# Shaping a nanobody against a cyclic nucleotide-binding domain-containing protein

The target was a cyclic nucleotide-binding domain-containing protein.

Target sequence: MVRQDKQKYIKDLAQRPFFQVFDSQDIKQIKDQSILRNYNKNQVVSYEGDHKHYYYFVLQGLIKLERTTYNGNYSYVDFVIENRFVAYGDLFNNDYYSYNIIAETPTRLLMIPTDLFESIISQNSDLLIEFYRSLSDDLFFQEKRIQLAAVSSAKERVELMLALWMLDLGTRQGEAVLIPYPLTIIQLSEVAGTSRETAGKVVKELTQNKRLEYSRKEIKILDTDYFNHLLEG

Starting nanobody, numbered sequentially along the chain: EVQLVESGGGLVQPGGSLTLSCAASGFTVSDYIIAWYRQAPGKKRELVAAIVLSGYINYMDSVKGRFTISRDNAKNSVYLQMNSLRAEDTAVYYCARHRLFNSRGDSWGQGTLVTVSS

Modelled complex:
């Protein structure tokens, strides 16, 4: 079952930018010791608080990161697209996963043993510098989310969240940006801190004004200048 | 803003040479992984060559010895020197920037066409 699938994906691994920076010995260890795993939509990969035995790399699909307060009143939600490490900020730090890790779509993950991965990274100063720079970029992105949360207008928060999704989840497609994932109006309302009805009204207005197209399977940002202007503050 | 602009594509005969340029603005090329990709019609986009912060370079097997990636920090540009071109090298070539652990800053150029034919 998994053995033939692993061979197919291992042949393609060198086509992923991440794996171009490791030397041949480290790549061999990652290929030999990692596990390929498929997940169905909404299947939980790991729960917050589970022992961190693996780091996950997204080979295909969309991962949702979720952390909810004790009473369930507030949720942190973030997304990880193809060709990214899931929750890499825990590298060298925690023995336990900091988030629920959920397959938002049918997803294929490469599961790299924690001790192996940390050993490879810690012994190479160029990789450590790149890790730091990746964290710095991610910190800047999260600061923009903090700015969004301080905005009093629910309409503005929804539009800013769409702008952040354009930046984070999108792929340039000519003059437009395609977000090729089935993100729902309910999910948008949750990350923008508003009701489903308010988020729906904002999306309808944006669609009518030809700023975007929003469907069950994807979001196409048509007027990228509009959303970029919102991000410029 | 962050931009990557490819140039230098064109029509070339088999066995010929071509130099592709990737001019970057809005960021420093030596702070990122810069990679060349290519995509032939009906084919998946494939990695051709990458240069990382340290200057470490990787090539796909079929281009090793024929293609050379280089970085000019003063011009904030990355180049792909393509020698001994074959018909199978015909594709749209894209320049991209990547972060190792986080691709929130990934950017792609619009591509430049390379056609290798008699």
């Amino acid at each position: 079952m998994v053995r033939q699938d692993k061979q197919k994906y291992i042949k393609d691994l060198a086509q992923r930018p991440f794996f171009q920076v490791f030397d041949s010995q480290d790549i061999k260890q990652i290929k030999d010791q990692s596990i390929l795993r498929n997940y169905n939509k909404n299947q939980v990969v790991s729960y917050e608080g589970d022992h961190k035995h693996y780091y996950y790399f997204v080979l295909q699909g969309l991962i949702k990161l979720e952390r909810t307060t004790y009473n369930g009143n507030y949720s942190y939600v973030d997304f990880v697209i193809e060709n990214r490490f899931v929750a890499y900020g825990d590298l060298f730090n925690n023995d336990y996963y900091s988030y629920n890790i959920i397959a938002e779509t049918p997803t294929r993950l490469l599961m790299i043993p924690t001790d192996l991965f940390e050993s490879i990274i810690s012994q190479n100063s160029d990789l450590l510098i790149e890790f730091y720079r990746s964290l710095s970029d991610d910190l800047f992105f999260q600061e923009k989310r903090i700015q969004l949360a301080a905005v009093s207008s629910a309409k503005e928060r929804v539009e800013l969240m769409l702008a952040l999704w354009m930046l984070d989840l999108g792929t340039r497609q000519g003059e437009a940006v395609l977000i090729p994932y089935p993100l729902t109006i309910i999910q948008l309302s949750e990350v923008a801190g508003t009701s489903r009805e308010t988020a729906g009204k904002v999306v309808k207005e944006l669609t009518q004004n030809k700023r975007l197209e929003y469907s069950r399977k994807e979001i196409k940002i048509l007027d990228t200048d509009y959303f970029n202007h919102l991000l410029e503050g | 803003e962050v931009q990557l602009v490819e140039s230098g594509g064109g029509l070339v005969q088999p066995g010929g040479s071509l130099t592709l340029s990737c001019a970057a603005s809005g960021f420093t090329v030596s702070d990122y992984i810069i990679a060349w990709y290519r995509q032939a019609p009906g084919k998946k986009r494939e990695l051709v060559a990458a240069i990382v912060l340290s200057g470490y370079i990787n090539y796909m097997d079929s281009v090793k010895g024929r293609f050379t990636i280089s970085r000019d920090n003063a011009k904030n540009s990355v180049y792909l020197q393509m020698n001994s071109l074959r018909a199978e090298d015909t594709a749209v070539y894209y320049c991209a920037r990547h972060r190792l652990f986080n691709s929130r800053g990934d950017s792609w150029g619009q591509g430049t066409l390379v056609t290798v034919s008699s």

All structures and outcomes below are computed predictions that have not been tested by experiment.

## CDR3 and its supporting loops

The first design, R99L+F101Y+R104F, ranked far worse than the starting nanobody. In the original CDR3, R99 formed salt bridges with target E130 and D137, R104 did the same with target D78, D138 and D168, and F101 sat among the target's aromatic residues. The variant could not be placed reliably. Removing positive charge opposite acidic patches probably hurt, and so might adding a hydroxyl in a greasy pocket.

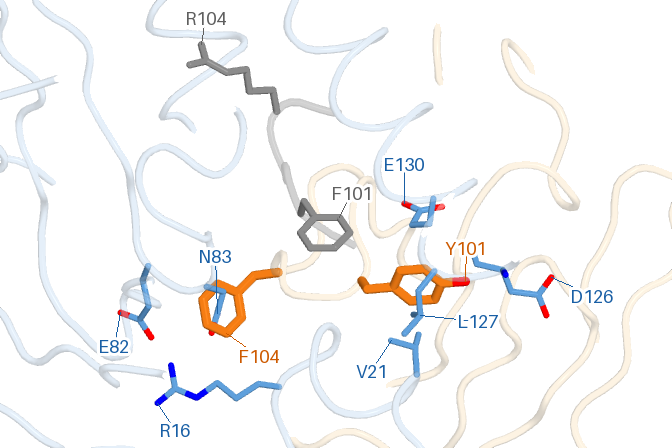
F101Y and R104F overlaid on the starting pose near target V21, N83 and E130, with old side chains in gray, new ones in orange and target residues in blue. Only one of the repeated predictions is pictured each time, with dashes for its possible hydrogen bonds; the discussion ignores those that don't recur across predictions.

N58D+L100E+R104K was also predicted to bind far worse than the start. Binder N58, in CDR2, had hydrogen-bonded to target Q20, while L100 lay against target F18, V21 and E130. No dependable pose emerged, but a glutamate at 100 would plausibly clash with both the nonpolar surroundings and the charge of E130. Keeping a positive charge at 104 was not enough to save the combination.

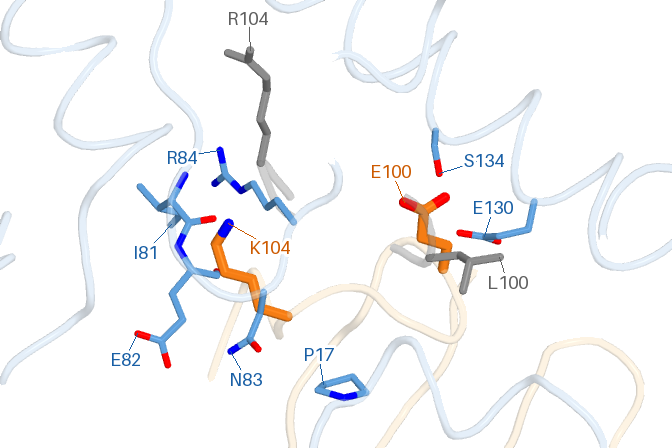
R104K and L100E overlaid on the starting pose, with target P17, R84, E130 and S134.

With D31W+S54R+S103Y, one replacement in each CDR, the modelled interaction got much weaker. Binder D31 had formed a salt bridge with target R133, S54 had rested on target D126, and the backbone of S103 had hydrogen-bonded to target R84. Every new side chain was far bulkier, so crowding and the lost charge pair are reasonable suspects, though there was no trustworthy structure to check.

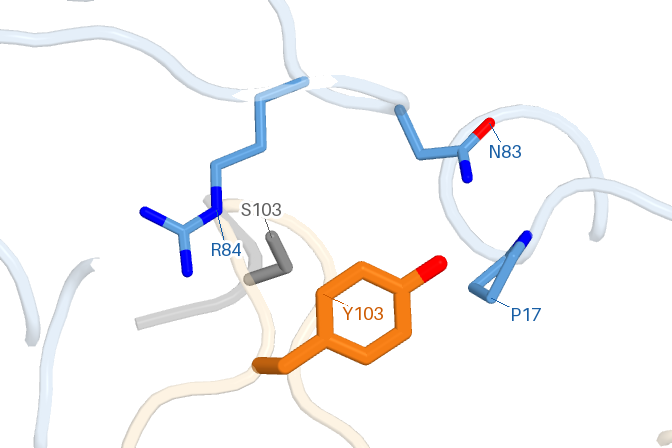
S103Y beside target P17, N83 and R84.

## CDR2 and the arginines of CDR3

L53P+Y56R+S103P ranked better than the start. In CDR2, Y56 had only grazed the target, whereas R56 hydrogen-bonded to the backbone of target Q20 and V21, a job suited to arginine's long reach and hydrogen-bond donors. Binder P53 kept little of leucine's contact with target R133. In CDR3, P103 traded the bond to target R84 for packing against Y88, S134 and D138. The credit could not be divided, and all three replacements were carried forward in the current lead.

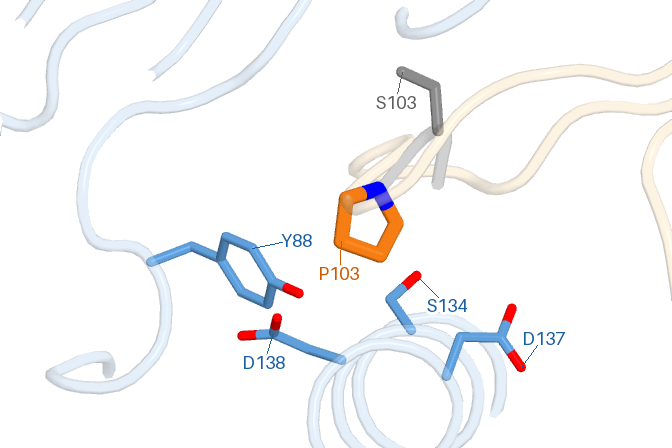
S103P with target Y88, S134, D137 and D138, the earlier binder overlaid on the new pose.

Y32M+N58G+G105E was expected to hurt relative to that lead. Glycine at binder position 58 gave up a hydrogen bond to the backbone of target Q20, and binder A50 lost its contact with Q20 too. Y32 in CDR1 and G105 in CDR3 had been marginal, and their replacements found no lasting partner. The looser hold on Q20 was the most visible explanation.

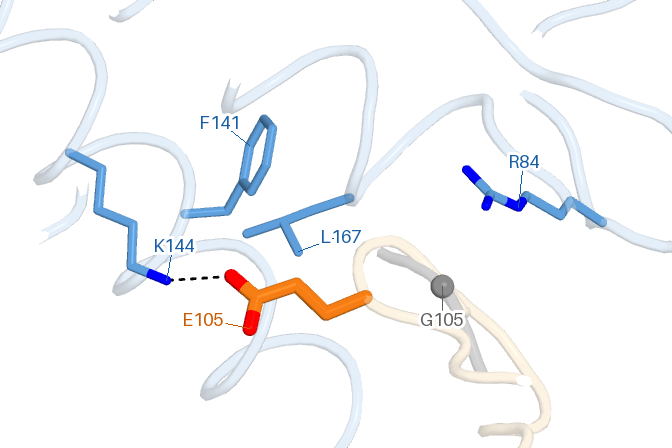
G105E with target R84, F141, K144 and L167.

The design P53L+R99N+R104D ranked far worse than the current lead. Position 53 merely returned to its starting leucine, but the CDR3 replacements removed the arginines that paired with target D137 and with D78, D138 and D168. The complex could not be modelled convincingly. In the lead's arrangement, binder D104 would face a cluster of aspartates, likely turning attraction into repulsion.

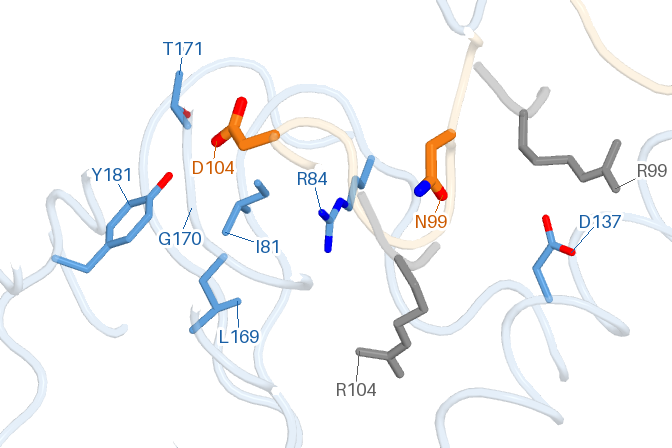
R104D and R99N overlaid on the lead's pose, with target I81, R84, D137 and T171.

D31E+R56Y+R99K was predicted to bind worse. Binder E31 kept its negative charge but lost the salt bridge to target R133, suggesting that length mattered there. Y56 hydrogen-bonded to the backbone of target D23 instead of Q20 and V21, and K99 still paired with target D137. Elsewhere, binder R104 lost its bridge to target D78. Even replacements that preserve charge need not preserve geometry.

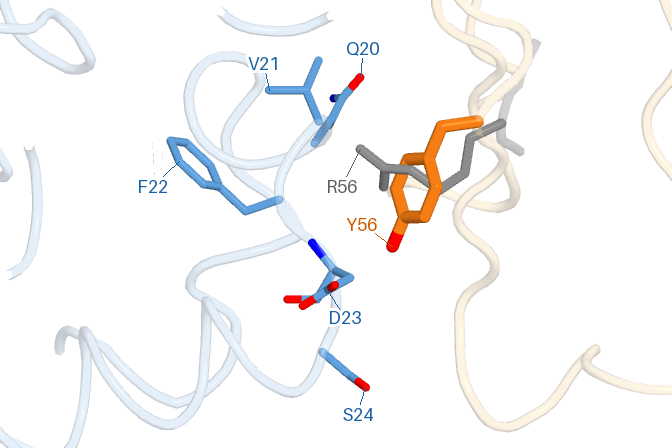
R56Y alongside the target stretch from Q20 to S24.

V52L+H98I+P103S was predicted to be harmless, ranking about level with the current lead, which stayed in place. Binder L52 held on to target V21 but not Q20, I98 only brushed target P17, and S103 exchanged proline's packing for a hydrogen bond to target R84. Binder S54 gained a hydrogen bond to target D126, while R56 lost its bond to Q20. Gains and losses appeared to cancel.

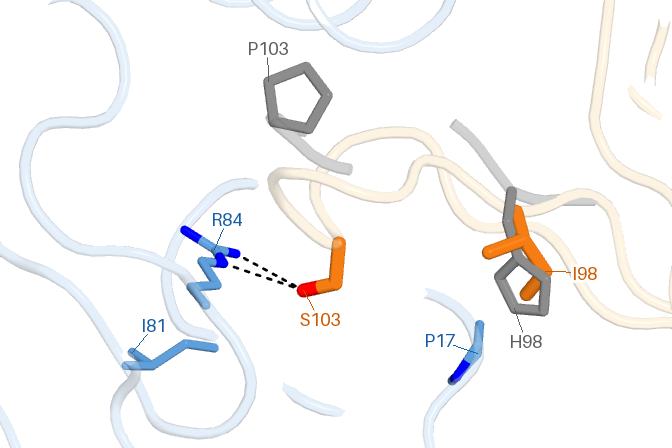
P103S and H98I near target P17, I81 and R84, with the lead overlaid on the variant's pose.

## The middle of CDR3 and the aromatic pocket

S54D+R56H+F101L made the modelled interaction much weaker. In the lead, binder F101 nestled among target F85, Y88, F117 and F131, a pocket that leucine would probably fill less well. Binder D54 would also put a negative charge beside target D126, and histidine at 56 lacks arginine's reach. With no reliable placement of the variant, these explanations remained inferences.

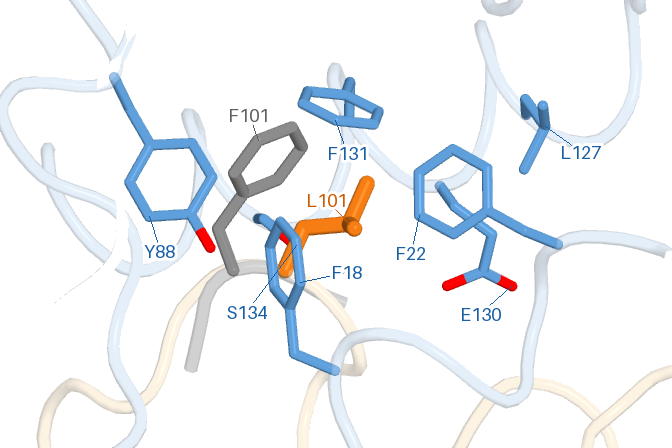
F101L among target F18, Y88, F131 and S134.

I33V+R99K+P103G ranked worse than the current lead. The shorter V33 in CDR1 nearly lost touch with target V21, and G103 gave up proline's contacts with target Y88, S134 and D138. Binder K99 again preserved the salt bridge to target D137. Thinner packing, perhaps with a floppier CDR3, may have outweighed new hydrogen bonding between binder S54 and target D126.

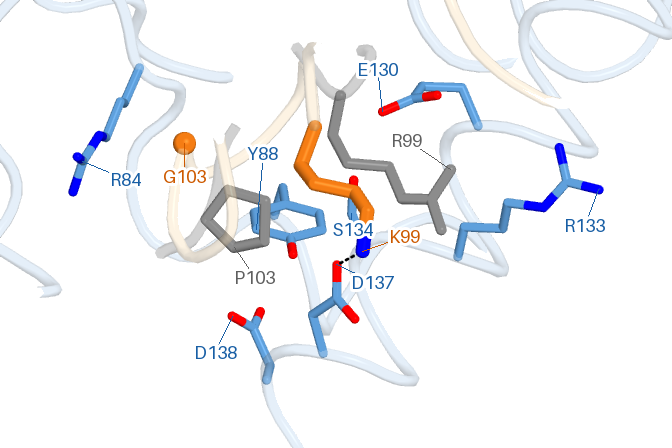
R99K and P103G with target R84, Y88, R133 and D137.

S54K+R56F+N102F was predicted to be harmful. Binder K54 stayed against target D126 without forming a salt bridge. F56, whose ring has no hydrogen-bond donor, lost arginine's bonds to the target backbone and only skimmed V21 and D23. In CDR3, F102 leaned on target Y88, but asparagine's contact with target F18 and its backbone bond to R84 disappeared. The added aromatic surface apparently did not repay the polar contacts lost.

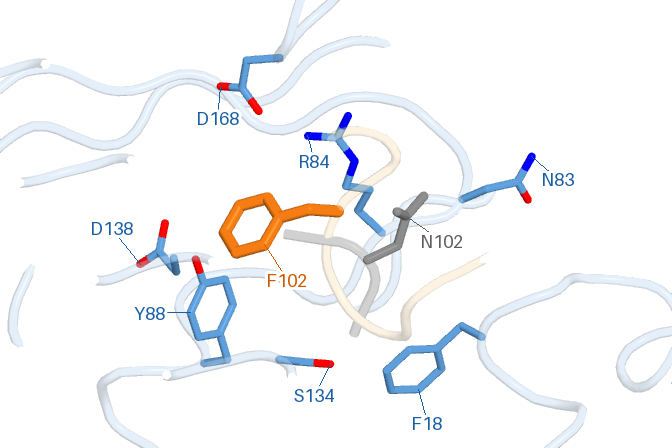
N102F with target F18, R84, Y88 and D138.

For R56M+N58Y+F101M, the modelled interaction got weaker. Binder M56 touched target V21 and D23 without hydrogen bonding, and Y58 moved from target Q20 to A14 and Q15. M101 stayed in the aromatic pocket and kept its backbone bond to target S134, but no longer reached F117. Flexible methionine seemed a partial substitute for the ring, although its own cost could not be separated from the CDR2 changes.

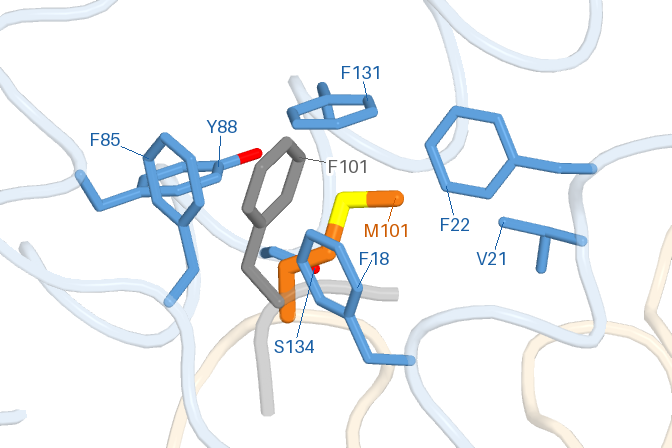
F101M among target F18, F85, Y88 and F131.

H98W+L100W+P103A, all in CDR3, was predicted to bind better. Binder W100 retained leucine's neighbors, added contacts with target F18, I121, L127 and F131, and hydrogen-bonded to the backbone of F18. W98 lay against target P17 as histidine had, while A103 made only slight contact with target R84. Broader nonpolar burial may have helped offset the loss of binder R104's bridge to target D78, but no replacement was tested alone. This design became the current lead.

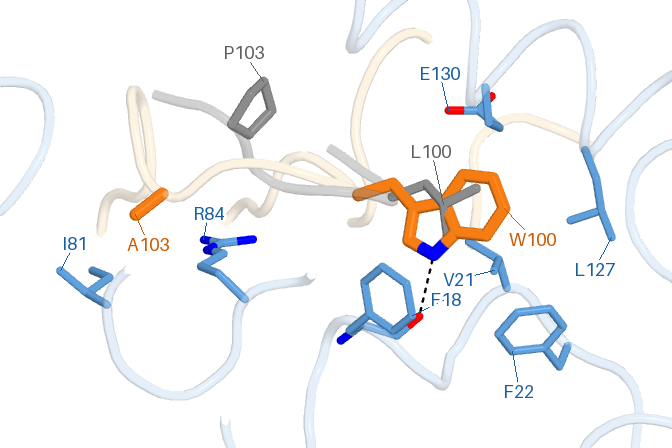
L100W and P103A with target F18, V21, F22, R84 and L127.

Against that lead, N58T+W100I+F101W ranked far worse. Binder N58 had hydrogen-bonded to target Q20, while W100 and F101 filled adjoining nonpolar spaces. The variant had no credible binding arrangement. Possibly tryptophan was too large for the pocket at 101, or isoleucine, which branches close to the backbone, fitted poorly at 100.

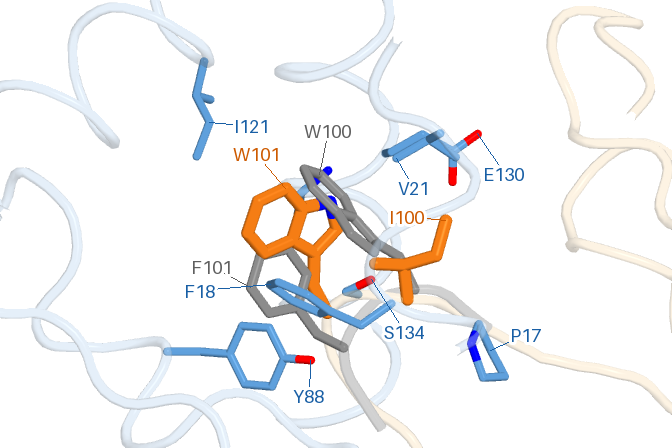
F101W and W100I amid target F18, V21, Y88, I121 and F131.

## CDR3 and the surface around target R84

W98T+N102T+A103D was expected to hurt badly. Binder W98 had covered target P17, whereas N102 and A103 made only glancing contacts, including with target R84. Those modest contacts did not readily explain so large a drop, and the variant's position was too uncertain to interpret. A change in the loop's shape was one possibility.

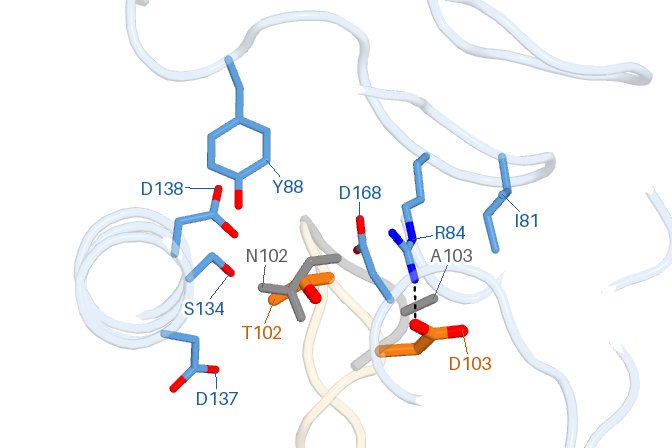
N102T and A103D with target R84, Y88, D137 and D138.

P53M+W98H+W100L ranked better and was carried forward as the current lead. In CDR2, M53 reached target V21 as well as E130. The other replacements restored starting residues: H98 now met target F18 and hydrogen-bonded to R84, and L100 sat against target F18, V21, F85 and E130. Framework residue R45 also gained a hydrogen bond to the backbone of target R172. The tryptophans were evidently dispensable in this combination, a reminder that a wider spread of contacts need not mean a better design.

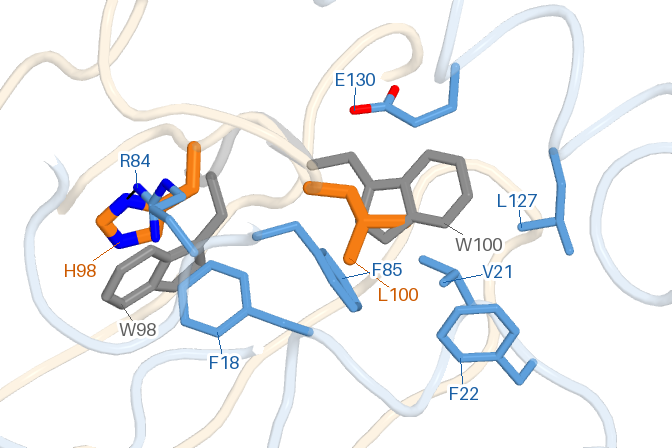
W100L and W98H with target F18, V21, R84, F85 and E130.

D31S+I57T+A103D was predicted to bind worse than the new lead. Binder D103 formed a salt bridge with target R84, but S31 exchanged the salt bridge to target R133 for a backbone hydrogen bond. T57 in CDR2 lost an already faint contact with target Q20. The whole nanobody shifted, and its R45 and L47 let go of target R172 and P17. The new charge pair apparently could not compensate.

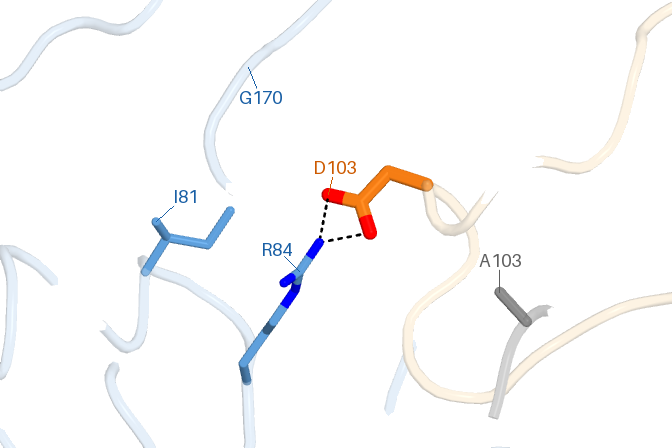
A103D near target I81, R84 and G170, with the lead overlaid on the variant's pose.

## The whole interface

The best design overall came from P53M+W98H+W100L. Its net differences from the start were L53M+Y56R+S103A, and it ranked far better, although its predicted interface was only moderately confident.

Final sequence: EVQLVESGGGLVQPGGSLTLSCAASGFTVSDYIIAWYRQAPGKKRELVAAIVMSGRINYMDSVKGRFTISRDNAKNSVYLQMNSLRAEDTAVYYCARHRLFNARGDSWGQGTLVTVSS

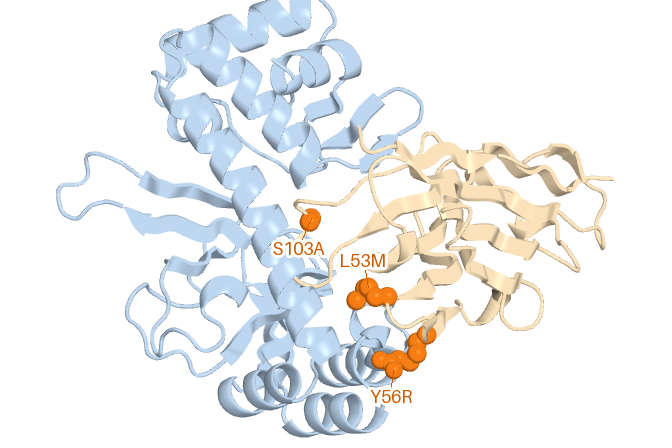
The final complex, with the target in pale blue, the binder in pale orange and side chains that differ from the start as orange spheres.

The predictions favor a CDR3 with a nonpolar center flanked by positive charge. Phenylalanine at binder position 101 suits the pocket formed by target F85, Y88, F117 and F131, with leucine, or in some combinations tryptophan, at 100 against target F18 and V21. Arginine is preferred at 99, facing target E130 and D137, and at 104, facing target D78, D138 and D168.

Around that core, they favor aspartate at 31 for target R133, methionine at 53 against target V21 and E130, and hydrogen-bond donors, arginine at 56 and asparagine at 58, for the target backbone at Q20 and Q15. A compact, uncharged alanine, proline or serine fits at 103.

Because replacements always came in groups, the warnings apply most firmly to combinations. The predictions argue against replacing R104 or F101, removing the positive charge at 99, placing an acid at 100 or 103, and giving up well-placed polar contacts merely to add bulk.